The target is an ArsR family transcriptional regulator from Rudaea sp., possibly shown as a single domain: MPYRRGRILALLKVSNENGMSGPLLRTTLQGFGYKCDADTFAIDIDWLSRHGLLRSRDVGGIEMTTLTQRGRDVVTGNLEIPGVKLIED
The starting binder is a nanobody, numbered straight along its chain: QVQLVESGGGLVQAGGSLRLSCAASGRTSGLYAVGWFRQAPGKERESVAAIRWSDGSTHYADSVKGRFTISRDNSKNTVYLQMNSLKPEDTAVYYCAALERDPYNGLILDLYWGQGTQVTVSS

Predicted structure:
């Protein structure tokens, strides 16, 4: 959980200002071999949104996610938040 | 930063083959993994195959297993997707994507996309 949250934020770090759709984010994780079922992904997105690290909005029935400044501070190492980790064991 | 250029797309009849190339240039010392994704008109982009740089391990989408092979050329920072037994359902824009270790924070992986190359499989 904490490492998947960190990975989600890191993937958004270099996306353009429009962010990434939730489906693209999830398929990117899966495509590179990270386990991420739909329910687990939705829980992590909701958690990150409630903690102000990304914004999630519905655009035409598609979830769109963008990194907030707090989220950027976490992924750059300028802010540490319990429940988010960047290092893989 | 890494730059990705795809090539090898085109028009092919069903049952035919194509080989896509993804050339990585720029700052490539931190490459972690390279993958192929595809997007058909009106559909979401989906994963196709990926290869991890450290150990060469591969991952394939179920829909392409046995037909597609991802490989790399160690000397050229180039990744290939050999596509055999092509079906009309494989018609899509194919994108190369790379994960690269961030030069300032090596604990995170930065995602980069190529421009895409069109593959069209006619029946």
């Amino acid at each position: 959980m904490p490492y998947r949250r960190g990975r989600i934020l890191a993937l958004l770090k270099v996306s353009n200002e429009n962010g990434m759709s939730g489906p693209l984010l999830r398929t990117t994780l899966q495509g590179f071999g990270y386990k991420c079922d739909a329910d687990t992904f939705a829980i992590d997105i909701d958690w990150l949104s409630r903690h102000g690290l990304l914004r999630s909005r519905d655009v035409g029935g598609i979830e769109m996610t963008t990194l907030t400044q707090r989220g950027r501070d976490v992924v750059t190492g300028n802010l540490e938040i319990p429940g988010v980790k960047l290092i893989e064991d | 930063q890494v730059q990705l250029v795809e090539s090898g797309g085109g028009l092919v009849q069903a049952g035919g083959s194509l080989r896509l190339s993804c050339a990585a240039s720029g700052r490539t010392s931190g490459l972690y993994a390279v993958g192929w994704f595809r997007q058909a008109p009106g559909k979401e982009r989906e994963s196709v195959a990926a290869i991890r740089w450290s150990d060469g391990s591969t991952h394939y989408a179920d829909s392409v297993k046995g037909r597609f092979t991802i490989s790399r050329d160690n000397s050229k920072n180039t990744v290939y997707l050999q596509m055999n037994s092509l079906k009309p359902e494989d018609t899509a824009v194919y994108y190369c994507a790379a994960l690269e270790r961030d030069p300032y924070n090596g604990l995170i992986l930065d995602l980069y996309w190529g421009q895409g190359t069109q593959v069209t499989v006619s029946s």
Structures and effects alike are computed, not measured: each effect comes from comparing how a structure prediction model scores the interfaces.

What happens when Ala33, a small residue in the nanobody's CDR1, gains a hydroxyl group through the edit A33S? Predicted affinity increases by a large margin, and Ser33 is carried forward. Both the old Ala33 and the new Ser33 pack against Phe32 of the target, so the local contact hardly explains the gain. The larger differences lie in CDR3, where the binder's Arg101 now forms a hydrogen bond to the target's Tyr34 and a salt bridge with its Glu88, while Leu99 adds Tyr34 to its contacts. Some contacts disappear too: Ala50 and Ala97 leave Phe32, and Asp102 gives up its salt bridge with the target's Lys13. The pairing of opposite charges at Glu88 probably contributes to the gain.

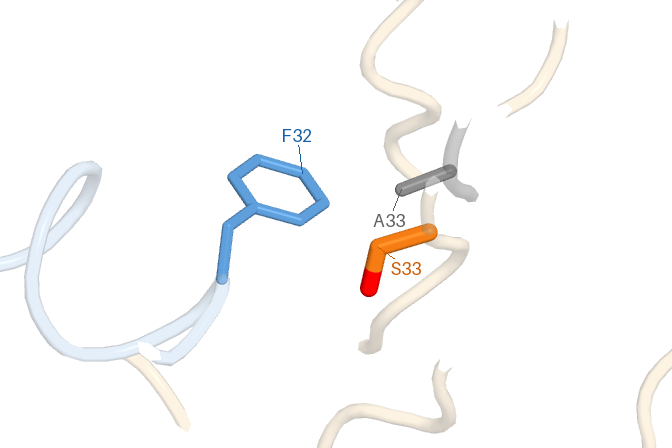
Close-up of A33S, with the old side chain in gray, the new one in orange and the target's Phe32 in blue. Only one of the repeated predictions is pictured each time, with dashes for its possible hydrogen bonds; some don't hold up in repeat predictions, and the text doesn't count them.

With Ser33 in place, can a large aromatic ring serve better than a modest polar side chain at CDR3 position 105, as in N105W? The edit brings a predicted loss, and Asn105 stays. Trp105 keeps what Asn105 has, namely packing against the target's Ile87 and a hydrogen bond between its own backbone and that of Glu88. The losses are elsewhere in CDR3: Leu99 leaves Tyr34, Arg101 loses its salt bridge with Glu88, and Ile108 leaves Ala10. The bulk of tryptophan may disturb its neighbors, though the contacts at position 105 itself don't show how.

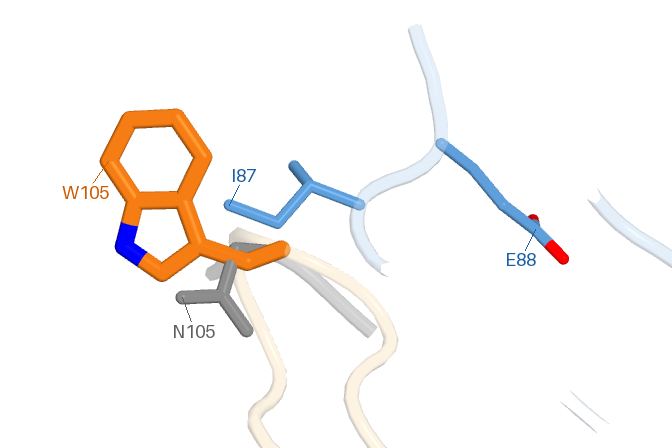
Close-up of N105W beside the target's Ile87 and Glu88.

How does the neighboring CDR3 residue, Gly106, respond to a big hydrophobic ring in the edit G106F? Computed binding goes down sharply, so the running best is unchanged. Gly106 has only slight contact with the target's Leu86, which means little direct packing is at stake. With Phe106, however, the model no longer settles on a placement it can trust, and no new contact can be read from it. A likely reason is size: glycine has no side chain, and a phenyl ring needs room that this spot may lack.

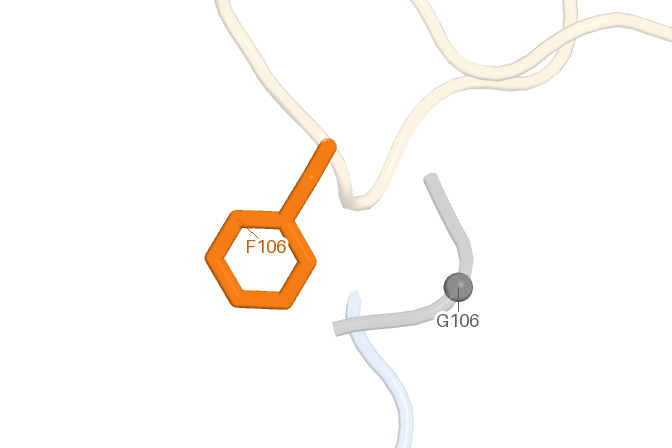
Close-up of G106F, with the variant laid onto the earlier design's pose and no target residue near enough to be drawn.

Suppose a greasy CDR3 side chain is traded for a long, positively charged one: what does L99K do? It is expected to reduce affinity greatly, and Leu99 is kept. In the running best, Leu99 packs against Phe32 and Tyr34 of the target. Lys99 leaves the model without a reliable placement, so its contacts can't be judged. The plain inference is that a charged group is poorly suited to a spot where leucine rests on aromatic residues.

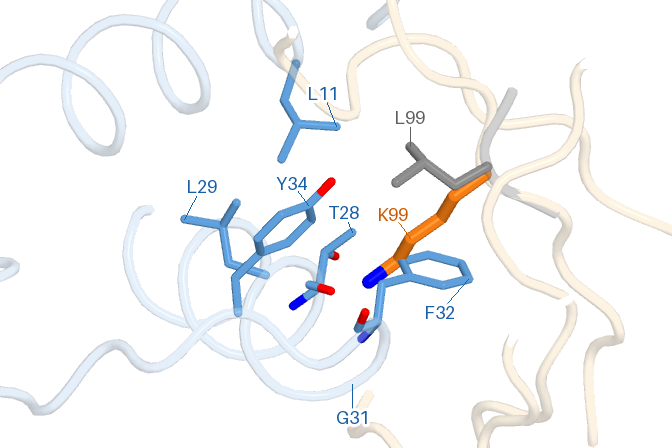
Close-up of L99K, laid onto the earlier design's pose, near the target's Leu11, Thr28, Leu29, Gly31, Phe32 and Tyr34.

What if Gly35, at the end of the nanobody's CDR1, takes on a branched hydrophobic side chain through G35L? The edit is predicted to diminish binding severely, and the glycine remains. Gly35 makes only faint contact with the target's Phe32, so the loss isn't simply that of a strong local contact. Once Leu35 is present, the predicted complex has no dependable arrangement. The added bulk is the probable cause, although the contacts can't confirm it.

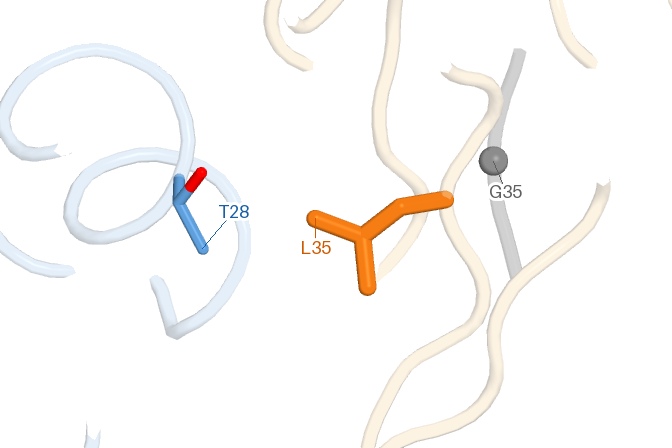
Close-up of G35L, with the target's Thr28 drawn.

And if a CDR3 side chain is removed altogether, as in I108G? The predicted loss is large, and Ile108 stays in the running best. That isoleucine packs against the target's Arg7, Ala10 and Leu11, whereas Gly108 has only weak contact with Ala10, Leu86 and Ile87. The whole pose shifts as well. Ala50 and Ala97 return to Phe32 and His59 meets Gly33, but Leu99 loses Tyr34, and Arg101 loses both its hydrogen bond to Tyr34 and its salt bridge with Glu88. Glycine offers no hydrophobic side chain to fill the place of isoleucine, which plausibly starts the change.

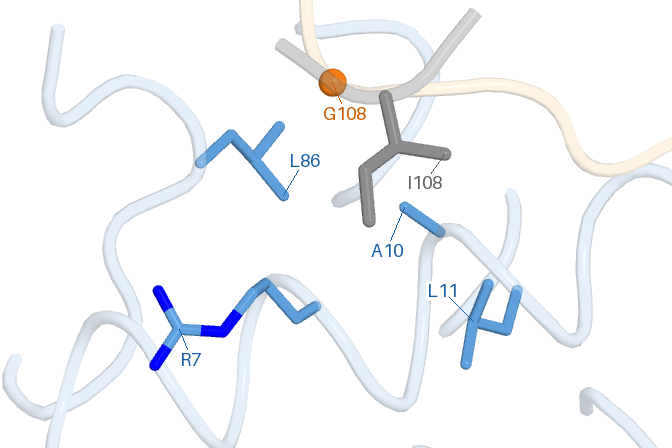
Close-up of I108G near the target's Arg7, Ala10, Leu11 and Leu86.

Gly106 comes up again, this time with a compact, rigid replacement: how does G106P fare? Affinity is predicted to fall steeply, and Gly106 is retained. The starting point is the same slight contact with the target's Leu86, and the model again finds no placement it can rely on. Proline is smaller than phenylalanine but restricts the backbone, so the loop may depend on glycine's freedom as well as its small size.

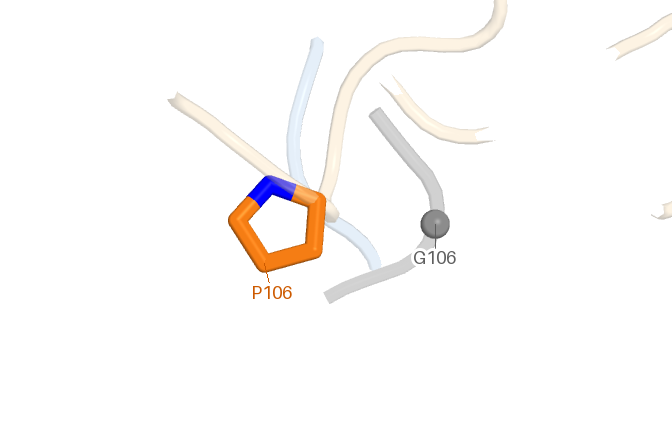
Close-up of G106P, with the variant laid onto the earlier design's pose and no target residue close enough to be drawn.

Does a slight trim of a hydrophobic CDR3 side chain matter in L109V? Computed binding holds about level, and the running best keeps Leu109. Both Leu109 and Val109 make only marginal contact with Val14 of the target. Ala97 also regains its packing against Phe32, without a clear benefit. Two similar hydrophobic residues at the margin of the interface would be expected to behave much alike.

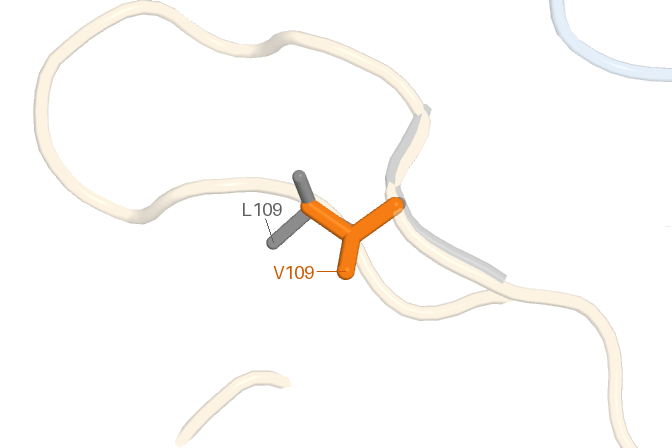
Close-up of L109V, with no target residue near enough to be drawn.

Leu99 now faces a smaller, more polar substitute: what comes of L99T? The step ends in a large predicted loss, so leucine is kept. Thr99 still packs against the target's Phe32, but the contact with Tyr34 is gone. Nearby, the binder's Arg101 loses its salt bridge with Glu88 and lies close to the target's Arg7, which carries the same charge. Ala97 does gain packing against Phe32, yet that doesn't offset the fall. Threonine's smaller hydrophobic surface is a reasonable explanation.

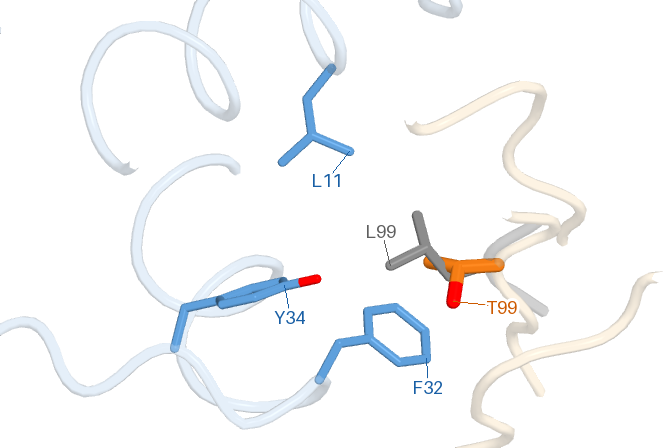
Close-up of L99T beside the target's Leu11, Phe32 and Tyr34.

Can a polar amide stand in for a hydrophobic CDR3 side chain in L107Q? Predicted affinity barely moves, and the running best stays as it is. Leu107 packs against Leu86 of the target. Gln107 gives up that packing, but its side chain forms a hydrogen bond to the backbone of the target's Val75. One kind of contact seems to make up for the other, which would fit the even result.

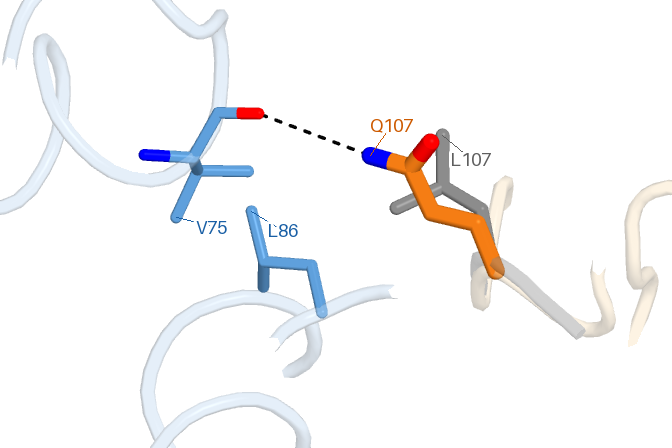
Close-up of L107Q near the target's Val75 and Leu86.

What follows from reversing the charge of a CDR3 side chain, as R101E does? The edit is expected to reduce affinity, and Arg101 stays. Arg101 has both a hydrogen bond to the target's Tyr34 and a salt bridge with its Glu88. Glu101 keeps the first but can't keep the second, since both residues would now be negative. The backbone hydrogen bond between Asn105 and Glu88 is lost as well. The loss of opposite charges is the simplest reading.

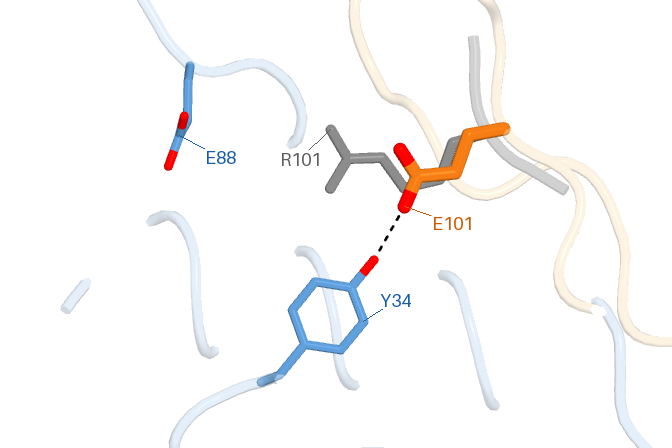
Close-up of R101E beside the target's Tyr34 and Glu88.

Over in CDR2, what does a longer, positively charged side chain do in place of histidine, in H59R? The result is a predicted gain, and Arg59 joins Ser33 in the running best. His59 makes only faint contact with the target's Gln30 and Gly31, while Arg59 packs against Gly33. In CDR3, Ala97 now packs against Phe32, Asp110 against Val14 and Leu111 against Leu11. Arginine's greater length may help it reach Gly33, though the wider changes could matter just as much.

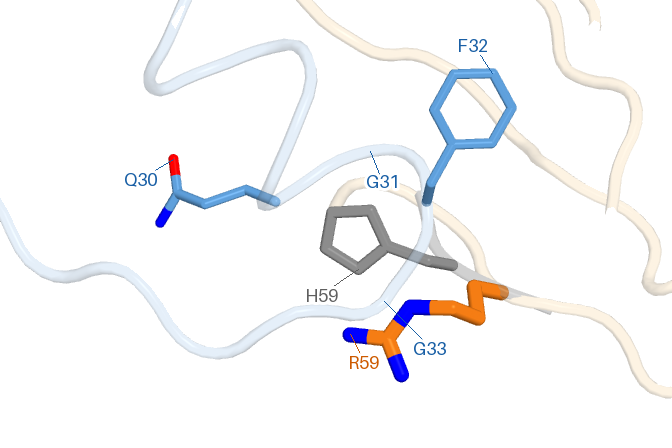
Close-up of H59R around the target's Gln30, Gly31, Phe32 and Gly33.

With Arg59 in place, does Leu99 do better as an aromatic residue, through L99F? No: affinity is predicted to drop heavily, and leucine is retained. In the updated design, Leu99 packs against the target's Phe32, and Phe99 touches both Phe32 and Tyr34. That extra local contact comes with losses elsewhere, as Leu107 leaves Leu86 and Asp110 leaves Val14. The ring may be too large for this place, even among aromatic neighbors.

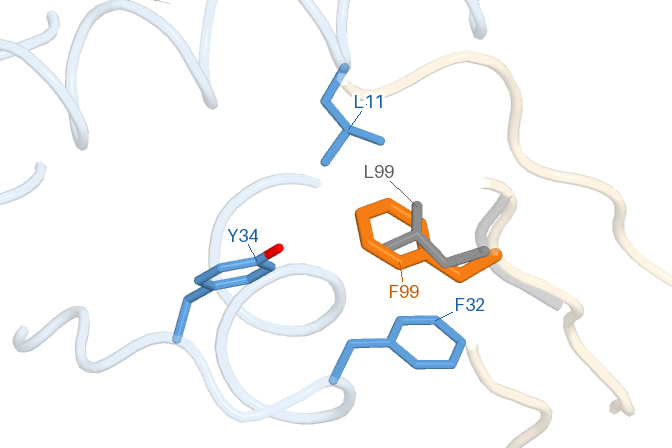
Close-up of L99F beside the target's Leu11, Phe32 and Tyr34.

Would a hydrophobic side chain of about the same size as asparagine suit position 105 better, in N105L? The step gives a predicted loss, and Asn105 remains. Both versions pack against the target's Ile87, and both share a backbone-to-backbone hydrogen bond with Glu88. The listed contacts therefore don't explain the drop. Leucine does lack asparagine's polar group, but what that group contributes here isn't visible.

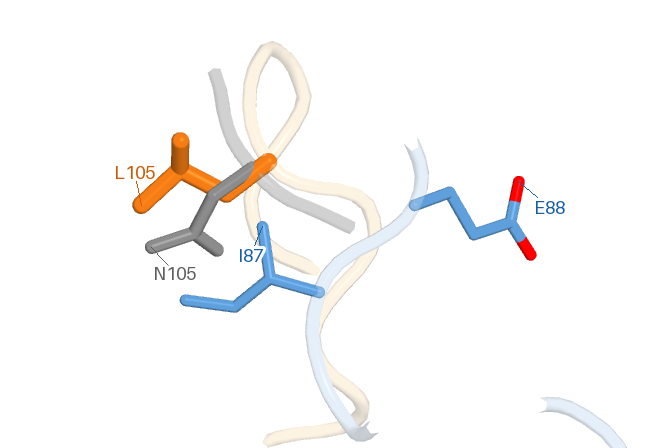
Close-up of N105L near the target's Ile87 and Glu88.

How much does the side chain at CDR2 position 59 matter, if R59G takes it away? Computed binding goes down, so Arg59 is kept. Arg59 packs against the target's Gly33, while Gly59 has no steady contact with the target at all. Glycine has no side chain with which to replace that packing, and this is the likely source of the loss.

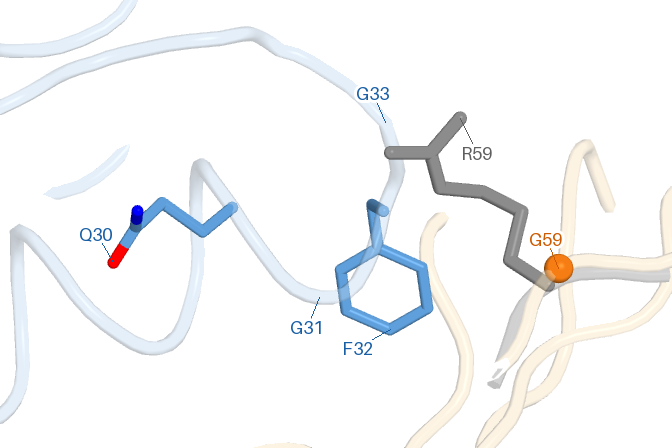
Close-up of R59G around the target's Gln30, Gly31, Phe32 and Gly33.

Could position 106 accept a long, charged side chain, given G106R? The edit is predicted to cut affinity sharply, and Gly106 stays. Arg106 does form a salt bridge with the target's Glu88, where Gly106 only brushes Leu86. Other contacts appear too: Asp102 pairs with Lys13, Leu107 packs against Glu88 and Ile108 against Val75. In exchange, Arg101 loses its hydrogen bond to Tyr34, and Asn105 loses both its packing on Ile87 and its backbone hydrogen bond with Glu88. A new charge pair evidently doesn't compensate in the model, perhaps because the large side chain displaces the loop.

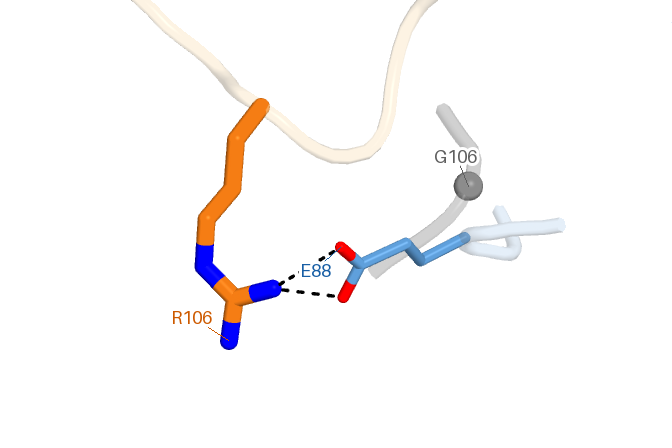
Close-up of G106R, with the old binder laid onto the new pose and the target's Glu88 drawn.

What does proline do one place along, in L107P? Binding is predicted to weaken, and Leu107 is kept. The leucine packs against the target's Leu86, and Pro107 packs against Ile87 instead. Ile108 moves onto Leu86, Asp110 pairs with Lys13 and Leu111 reaches Met20. Against these gains, Arg101 loses both Tyr34 and Glu88, and the backbone of Ser47 no longer hydrogen-bonds to Thr27. Proline's rigidity may well alter the loop's course.

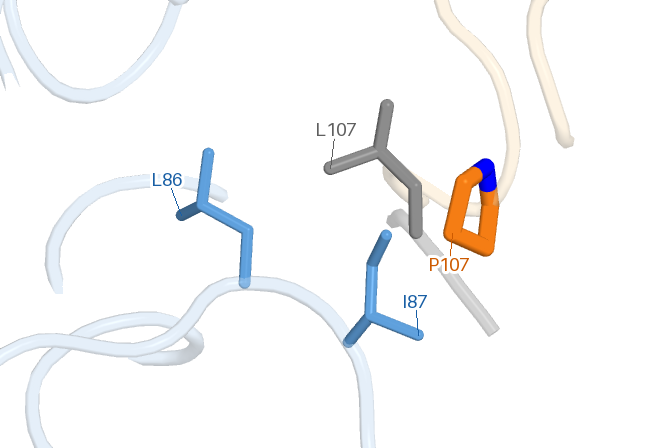
Close-up of L107P beside the target's Leu86 and Ile87.

Finally, what if Ser33 in CDR1 gives way to a bulkier, nonpolar residue through S33V? Predicted affinity decreases, and serine remains. Both Ser33 and Val33 pack against the target's Phe32, so that contact doesn't tell them apart. Elsewhere, Ala97 leaves Phe32, Arg101 loses its salt bridge with Glu88 and Ile108 leaves Leu11. Valine is larger than serine and lacks its hydroxyl group; either difference could be behind the change.

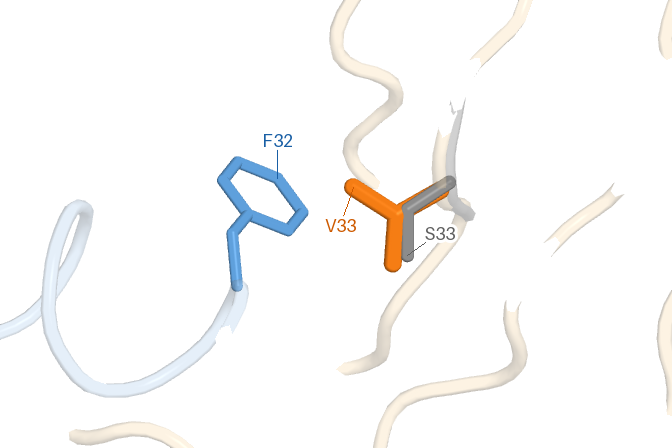
Close-up of S33V beside the target's Phe32.

The overall best therefore carries two edits, A33S and H59R, and has a large predicted gain over the starting nanobody: QVQLVESGGGLVQAGGSLRLSCAASGRTSGLYSVGWFRQAPGKERESVAAIRWSDGSTRYADSVKGRFTISRDNSKNTVYLQMNSLKPEDTAVYYCAALERDPYNGLILDLYWGQGTQVTVSS

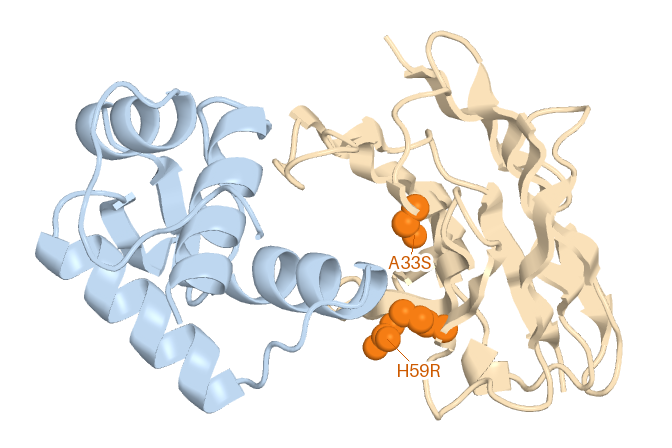
The whole final complex, with the target in pale blue, the binder in pale orange and the side chains that differ from the start, Ser33 and Arg59, as orange spheres.

So what does this target want from a binder? The predictions favor a hydrophobic CDR3 surface against its helices, with a charged partner for the loop at Glu88. At position 99, near the target's Phe32, they favor leucine: the charged, smaller polar and aromatic replacements all bring large losses. At 108, a sizable hydrophobic side chain such as isoleucine is favored over glycine, for contact with Arg7, Ala10 and Leu11.

Position 101 favors a positive charge, which can pair with Glu88, over a negative one. At 105, asparagine is preferred to tryptophan or leucine, for reasons the contacts leave open. Position 106 is best left as glycine, since aromatic, rigid and charged substitutes all cost a great deal, even when one gains a salt bridge.

Some places are more forgiving. Position 107 accepts leucine or glutamine about equally but not proline, and 109 accepts leucine or valine. In CDR1, small and polar serine is favored at 33 over both alanine and valine, while 35 favors glycine over leucine. In CDR2, arginine at 59 is preferred to histidine and to glycine, probably for its reach to Gly33.

What should be avoided, then, is bulk at the glycines, charge at position 99 and a negative charge facing Glu88. A new contact is also no guarantee of a better design: several edits here gain one and are still predicted to bind less well.